A methionine, set in a face of beta strands among other greasy and charged side chains, marks the binding site on this target, a pyridoxamine 5'-phosphate oxidase family protein from Nesterenkonia natronophila. The partner is a 67-residue helical minibinder. Every structure and binding outcome here is computed, and none has been measured.

Target: MLAMNQYGESHSVSVLDTEEIWRLLGKNSFGRLVLVVDRRVDIFPINYASSPDRAIIFQTASGTKLAELTVNEKVLFEVDDISSNQAWSVMVRGHAQWLQKSAEIQEAEDLKLRPWVPTLKDHYVRIIPTEISGRRFQFAADSSGDLGEGSRSG

Starting binder: NMLRERFKSKFEEYFEFLLDQTGGDLDEAEELLRELVEELKPVLERYGIFDEDIEEIIEEIMRYYRQ

Co-folded model of the target and the binder:
Amino acid sequence: MLAMNQYGESHSVSVLDTEEIWRLLGKNSFGRLVLVVDRRVDIFPINYASSPDRAIIFQTASGTKLAELTVNEKVLFEVDDISSNQAWSVMVRGHAQWLQKSAEIQEAEDLKLRPWVPTLKDHYVRIIPTEISGRRFQFAADSSGDLGEGSRSG
Amino acid sequence: NMLRERFKSKFEEYFEFLLDQTGGDLDEAEELLRELVEELKPVLERYGIFDEDIEEIIEEIMRYYRQ
């Protein structure tokens, strides 16, 4: 597998552990959902939140998206970021569930999901992870440019 | 080039997911990967990844899986 050859921490690529993955997911609110239905792939942006029990929650008004998830609940969810001195990527494979019970909907509403157009977009979907992975790509951030001190988190 | 490595890693993760979704059918998974990457082209181009880079990356991935 190609990732195995890059796993060895060649000065510029590292594998994220589970704690760091969930920390990154908790600090971000946009990602992309990938799914396959009827031999076609679909990808769309979602506004999400991570839950305290480590699931991904998003809201949609789209009947098409809900129907697709009913046919095939296996999804790939991704979040990534790029800055002047690094990039990272997180991938979550999981099973999507349309939330129907009032208690689950209330928990989802208590998260910080706020669609820009709030009316009539009230179907919550939960992704239960089955596999997660993440990588960080470190750039040569010490070039001579007079950039502001790049954030060196960590 | 670290941006190229980042996108290659992303395409590999996509491919593995798509390969699972197609029951191990390499040709179908490749077709789906190409469809997916086409949807992402505006993002890729913003980061300097153009058609030639995309084709090279996909060929590298497929060469690995078909050996």
């Amino acid at each position: 597998m190609l990732a195995m050859n890059q796993y060895g921490e060649s000065h510029s690529v590292s594998v994220l552990d589970t704690e760091e993955i969930w920390r990154l997911l908790g600090k971000n609110s946009f990602g992309r959902l990938v799914l396959v239905v009827d031999r076609r792939v679909d990808i769309f942006p979602i506004n999400y939140a991570s839950s305290p029990d480590r699931a991904i929650i998003f809201q949609t008004a789209s009947g098409t998206k809900l129907a697709e998830l009913t046919v095939n609940e296996k999804v790939l969810f991704e979040v990534d970021d790029i800055s002047s001195n690094q990039a990272w990527s997180v991938m979550v494979r999981g099973h999507a569930q349309w939330l129907q019970k009032s208690a689950e909907i209330q928990e989802a509403e208590d998260l910080k999901l706020r669609p820009w157009v709030p009316t009539l977009k009230d179907h919550y979907v939960r992704i239960i992870p089955t596999e997660i992975s993440g990588r960080r790509f470190q750039f040569a951030a010490d070039s001579s440019g007079d950039l502001g001190e790049g954030s060196r988190s960590g | 080039n670290m941006l190229r490595e980042r996108f290659k890693s992303k395409f590999e993760e996509y491919f593995e997911f798509l390969l699972d979704q197609t029951g191990g059918d390499l040709d179908e998974a490749e077709e789906l990967l190409r469809e997916l990457v086409e949807e992402l082209k505006p993002v890729l181009e913003r980061y300097g990844i153009f058609d030639e880079d995309i084709e090279e990356i996909i060929e590298e991935i497929m060469r690995y899986y078909r050996q």

Each mutant carries replacements in the binder and is compared with the parent, the best design up to that point.

Is F17Q predicted to weaken or strengthen binding?

Result: It weakens it greatly. Binder Phe17, in the first helix, rests on target Val34, Lys74, Val75 and Leu76. With glutamine, no reliable binding pose emerges, suggesting that a polar amide cannot stand in for the ring on this largely greasy patch.

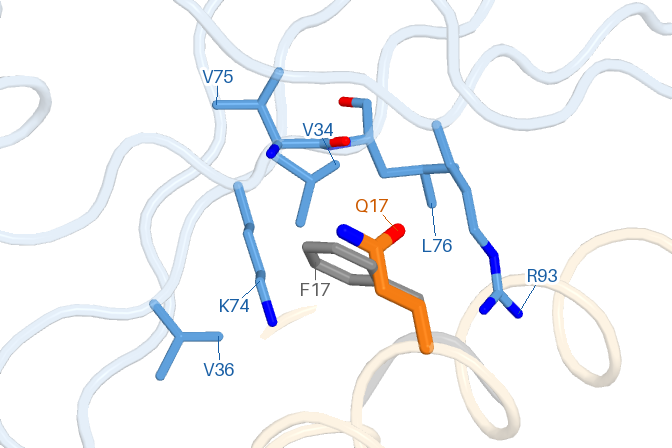
F17Q overlaid on the parent's pose near target Val34, Val75 and Leu76, with the old side chain gray, the new one orange and target residues blue. In every panel, a dashed line is a polar contact in that particular model; the discussion ignores those that don't recur across predictions.

After F17S, is the binder expected to bind more or less avidly?

Result: Far less avidly, it seems. Again the model finds no convincing pose. Serine is small as well as polar, and probably leaves the same patch uncovered.

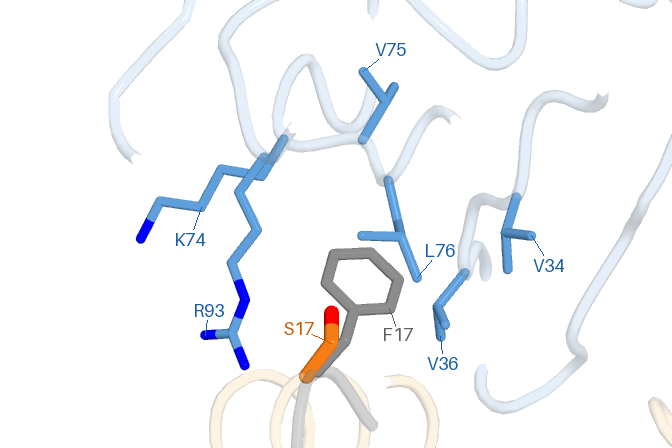
F17S overlaid on the parent's pose near target Val34, Lys74 and Leu76.

By best estimate, do E12S, E13G and Y14Q together strengthen, weaken or preserve binding?

Result: They weaken it, by this estimate. In the parent's first helix, Glu13 touches target Met91 and bonds with Ser133 and Arg135, while Tyr14 lies against target Leu76 and Met91 and hydrogen-bonds to Glu78. The mutant docks differently, with Gly13 grazing target Gln100 and Gln14 against target Trp98. Position 12 makes no lasting contact either way. Losing both contacting side chains may unseat the helix, though their effects are not separated.

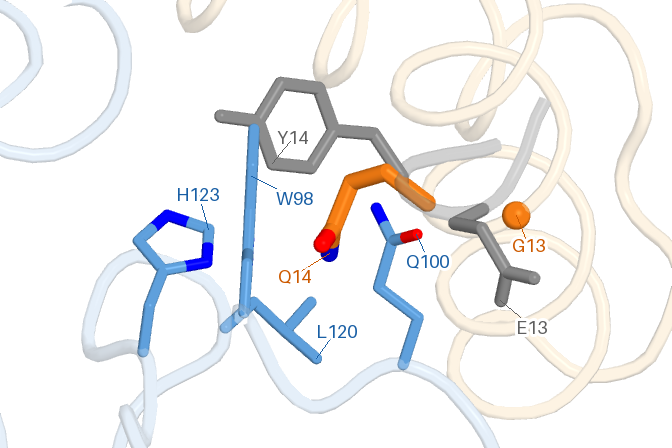
Y14Q and E13G near target Trp98 and Gln100, with the parent overlaid on the new pose.

After E5A and E16D, how well is the binder predicted to bind?

Result: Probably better than before, and this mutant becomes the parent. In the first helix, position 5 only brushes target Phe137 before and after. Glu16 hardly reaches target Arg93, but the shorter Asp16 forms a salt bridge with it, and binder Phe17 now touches that arginine too. The charge pair is a plausible cause, although neither replacement is tested alone.

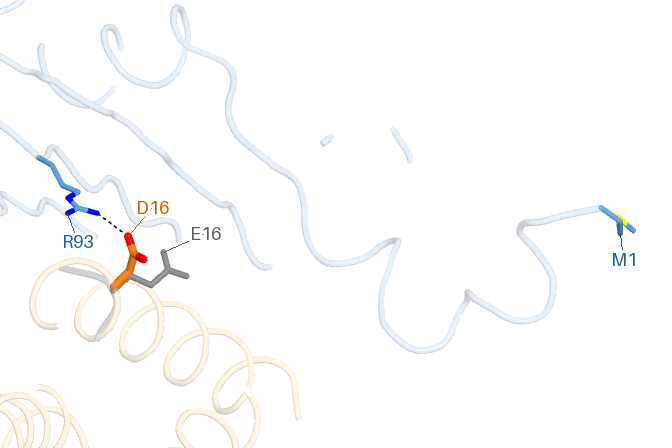
E16D beside target Arg93 and Met1.

How does the R46K mutant compare with the parent in predicted affinity?

Result: It matches the parent closely and is not kept. Position 46, in the second helix, stays positive and has no stable target contact. Binder Met2 and Leu3 lose contacts with target Val13 and Phe139, respectively, at no apparent cost.

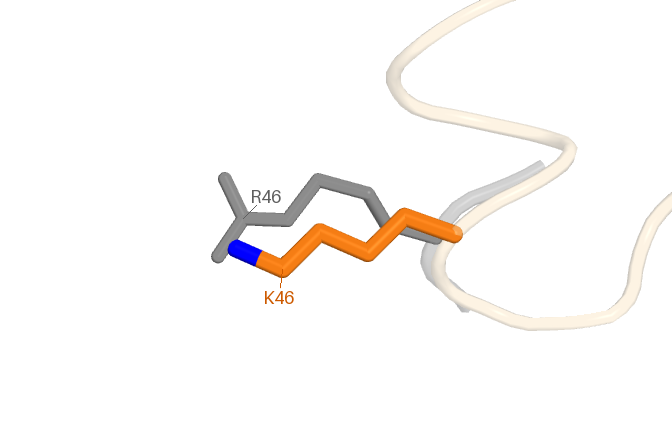
R46K, with no target residue near enough to draw.

Would L3I, R6L and Y14K tighten or loosen the modelled grip?

Result: Loosen it severely, leaving no dependable pose. In the parent's first helix, Leu3 touches target Phe139, Arg6 pairs with target Asp80, and Tyr14 covers target Leu76 and Met91. Putting a charge on that greasy surface could be costly, but the blame cannot be assigned to one replacement.

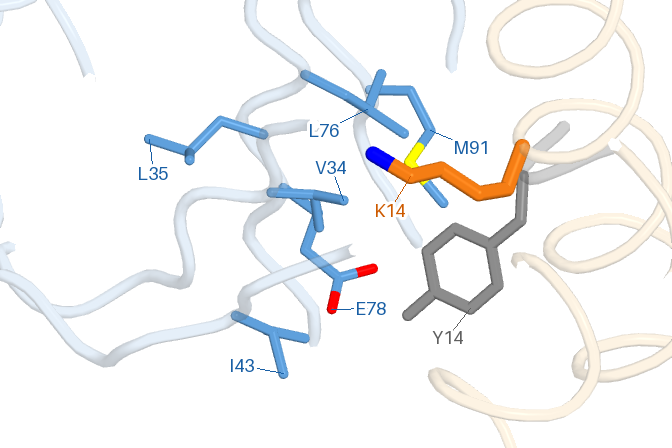
Y14K overlaid on the parent's pose near target Leu76, Glu78 and Met91.

Are E13Q and L36I predicted to weaken or strengthen binding?

Result: Neither; it is steady, and the parent stays. Binder Gln13 keeps glutamate's contact with target Met91 and its hydrogen bond to Ser133, so the charge looks dispensable. In the second helix, Ile36 holds target Val41 but loses leucine's contact with Ile43.

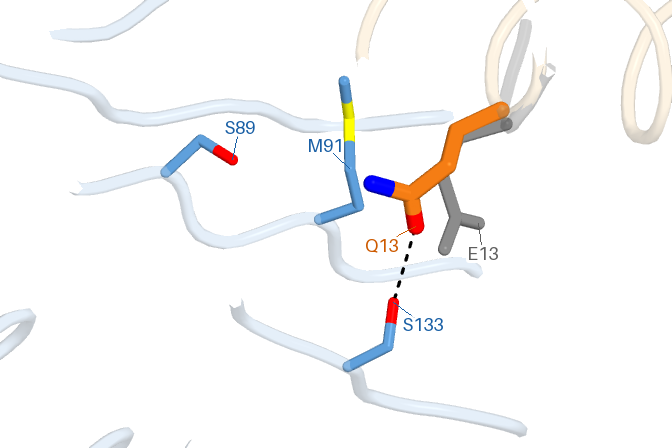
E13Q beside target Met91 and Ser133.

After E13F, is the binder expected to bind more or less avidly?

Result: Much less avidly, it seems. Binder Phe13 still touches target Met91 and Ser133 but cannot hydrogen-bond to the serine. Nearby, binder Met2, Leu3 and Arg6 lose contacts with target Val13, Phe139 and Ile82, respectively. A bulky ring may fit this partly polar spot poorly, though the contacts hardly explain so large a drop.

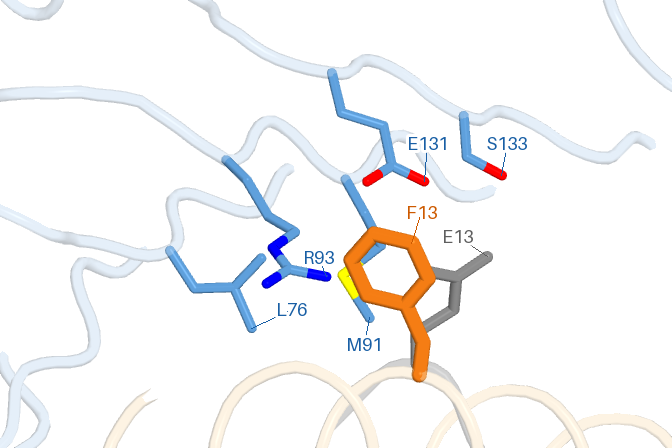
E13F among target Leu76, Met91, Arg93 and Ser133.

By best estimate, do R4Y, E39Q and R46K strengthen, weaken or preserve binding?

Result: They strengthen it, by this estimate, and all three carry forward. Positions 4 and 46 make no lasting target contact. In the second helix, Gln39 stays against target Ile43 and adds a hydrogen bond to the backbone of Val41; an amide can donate such a bond, whereas a carboxylate cannot. Binder Asp20 gains a salt bridge to target Lys74, while binder Gln21 loses its bond to target Asn72. R46K alone was neutral, which points toward the other replacements without choosing between them.

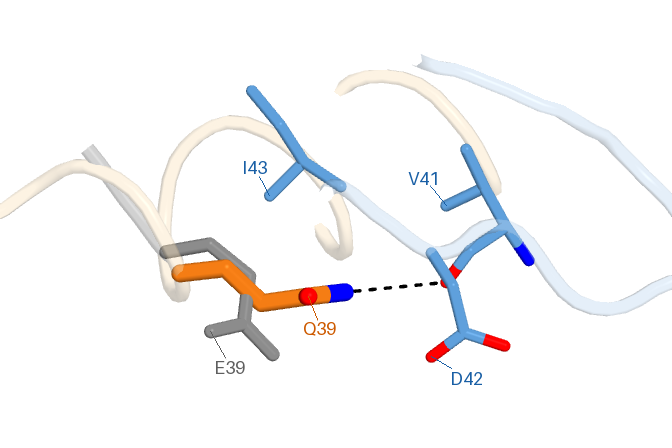
E39Q beside target Val41, Asp42 and Ile43.

After S9K, E13G and F17H, how well is the binder predicted to bind?

Result: Probably less well than before. Binder Ser9 hydrogen-bonds to target Arg135, whereas Lys9 brings a like charge close to it. Gly13 gives up glutamate's salt bridge to that arginine and scarcely meets target Met91. His17 keeps target Val75 and Leu76 but loses Val34, Lys74 and Arg93. Any of these first-helix changes could contribute.

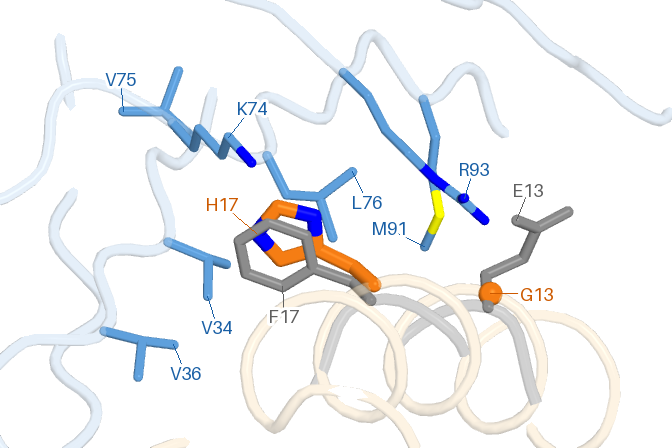
F17H and E13G near target Val75, Leu76 and Met91.

How does the R6F mutant compare with the parent in predicted affinity?

Result: It outperforms the parent and takes its place. Binder Arg6 forms a salt bridge with target Asp80 and touches Ile82 and Phe137. Phe6 gives up the bridge, keeps the latter contacts and extends to target Ala87, Trp88 and Ser89. Binder Lys10 also gains a hydrogen bond to Ser89. Covering this mostly nonpolar surface appears to be worth more than the charge pair.

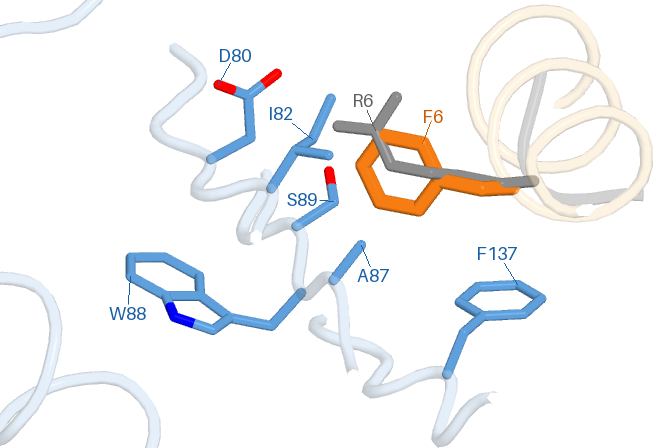
R6F among target Asp80, Ile82, Ala87, Trp88, Ser89 and Phe137.

Would M2L tighten or loosen the modelled grip?

Result: Neither, likely, so it is not adopted. Met2, in the binder's opening loop, leans on target Phe139, which leucine only skims. This peripheral contact seems to matter little.

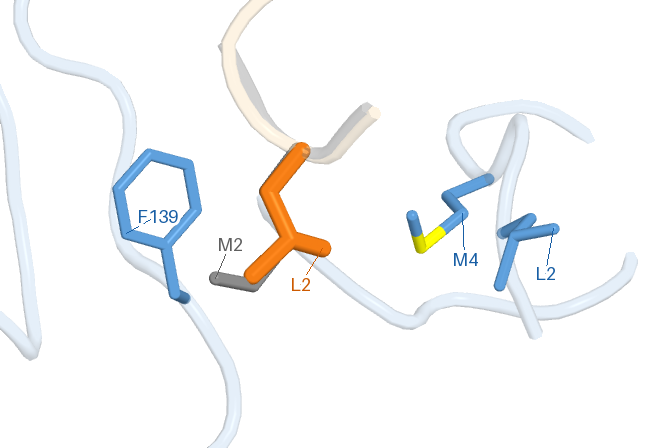
M2L near target Met4 and Phe139.

Is F17Y predicted to weaken or strengthen binding?

Result: Neither; it holds steady, and the parent remains. Binder Tyr17 keeps the ring's contacts, reaches target Val36 and hydrogen-bonds to the backbone of Val34 and Lys74. Meanwhile binder Glu35 loses its bonds to target Arg40 and Val41, perhaps offsetting the gain.

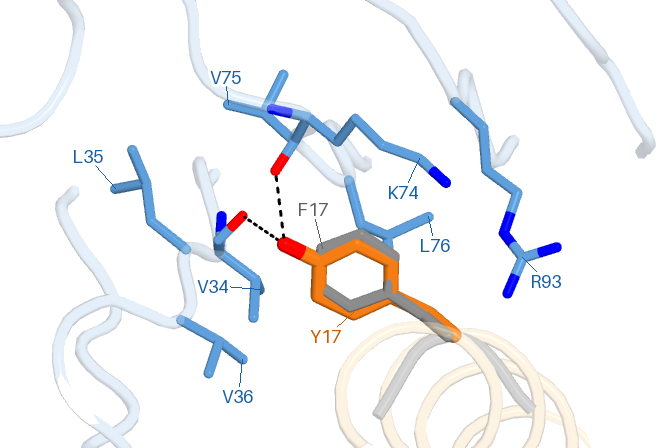
F17Y among target Val34, Val36, Lys74 and Leu76.

After A5L, L32Y and V43F, is the binder expected to bind more or less avidly?

Result: Apparently neither, and none is kept. Binder Leu5 touches target Phe137, as alanine does. In the second helix, Tyr32 keeps target Val36 and Val41 but trades Arg40 for Arg39. Phe43 settles against target Arg32 and Ile82, where valine only grazes the arginine. Binder Glu35 again loses its bonds, and the added bulk brings no net benefit.

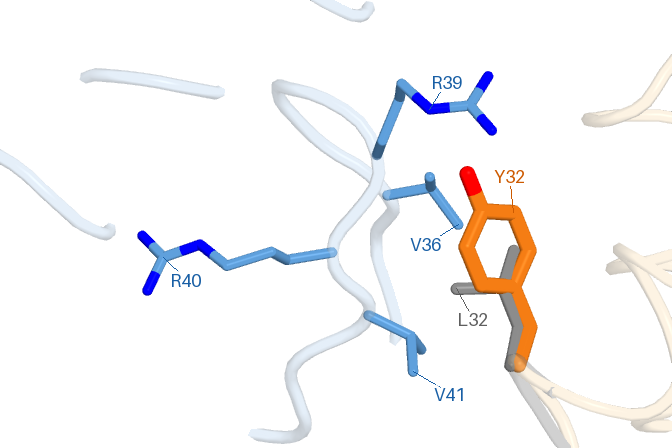
L32Y beside target Val36, Arg39, Arg40 and Val41.

By best estimate, do K10L, L40A and V43Q strengthen, weaken or preserve binding?

Result: They preserve it, by this estimate, and the parent stands. Binder Lys10 forms salt bridges with target Glu78 and Asp80 but sits near the like-charged Arg32; Leu10 merely touches Glu78. Binder Ala40 loses leucine's contact with target Ile43, and position 43 still just brushes target Arg32. Relief from repulsion might balance the lost bridges.

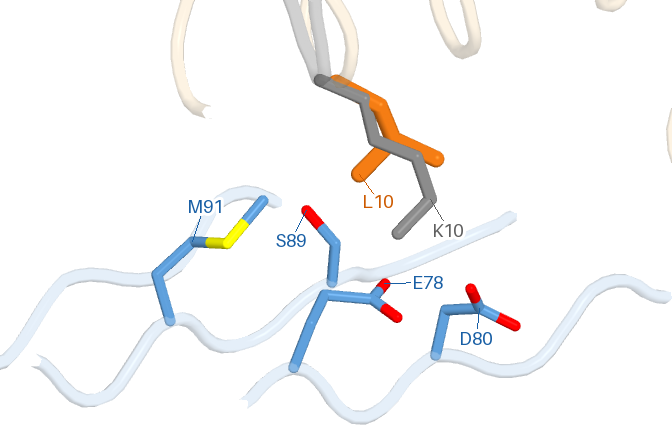
K10L near target Glu78, Asp80, Ser89 and Met91.

After F17W, how well is the binder predicted to bind?

Result: Probably about as well as before, so phenylalanine stays. Binder Trp17 covers much the same patch, adding target Leu35 and Val36 while losing Lys74. The site seems to accept a larger aromatic ring without rewarding it.

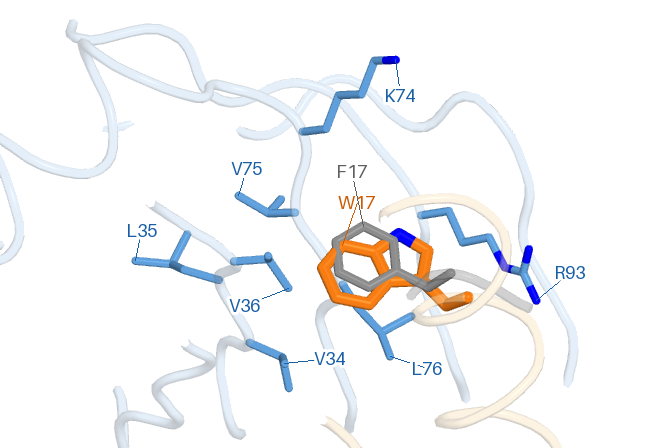
F17W among target Val34, Leu35, Val36, Leu76 and Arg93.

The best design is the R6F mutant, which also inherits R4Y, E5A, E16D, E39Q and R46K. It is predicted to bind far better than the starting binder, with a confidently modelled interface.

Final binder: NMLYAFFKSKFEEYFDFLLDQTGGDLDEAEELLRELVEQLKPVLEKYGIFDEDIEEIIEEIMRYYRQ

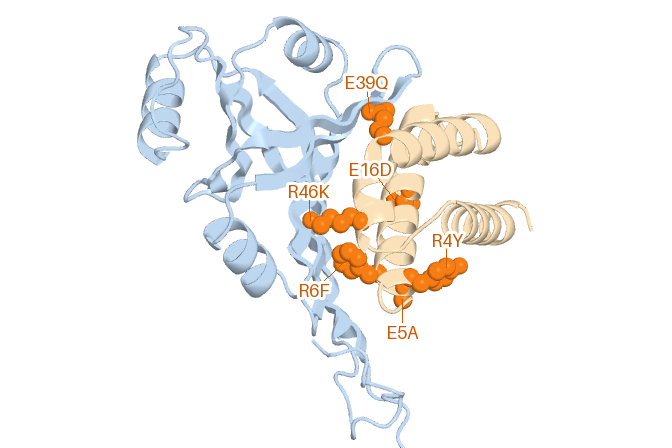
The final complex, with the target pale blue, the binder pale orange and side chains that differ from the start shown as orange spheres.

The predictions favor a first helix that lays aromatic rings on the target's strands. Binder position 17 needs a large aromatic side chain over target Val34, Val75 and Leu76, with phenylalanine, tyrosine and tryptophan all serving. Position 6 prefers phenylalanine to arginine beside target Ile82, Trp88 and Phe137. Tyr14, over target Leu76 and Met91, looks worth keeping, though it is only replaced alongside other residues.

Around these rings, the models favor glutamate or glutamine at binder position 13, facing target Ser133. With less certainty, they favor aspartate at 16 for target Arg93 and glutamine at 39 for the backbone of target Val41. The second helix otherwise tolerates varied replacements.

The clearest things to avoid are serine or glutamine at binder position 17 and phenylalanine at 13. Glycine at 13, histidine at 17, lysine at 9 and lysine or glutamine at 14 are also suspect, but appear only in combinations. Extra contacts alone do not ensure better predicted binding.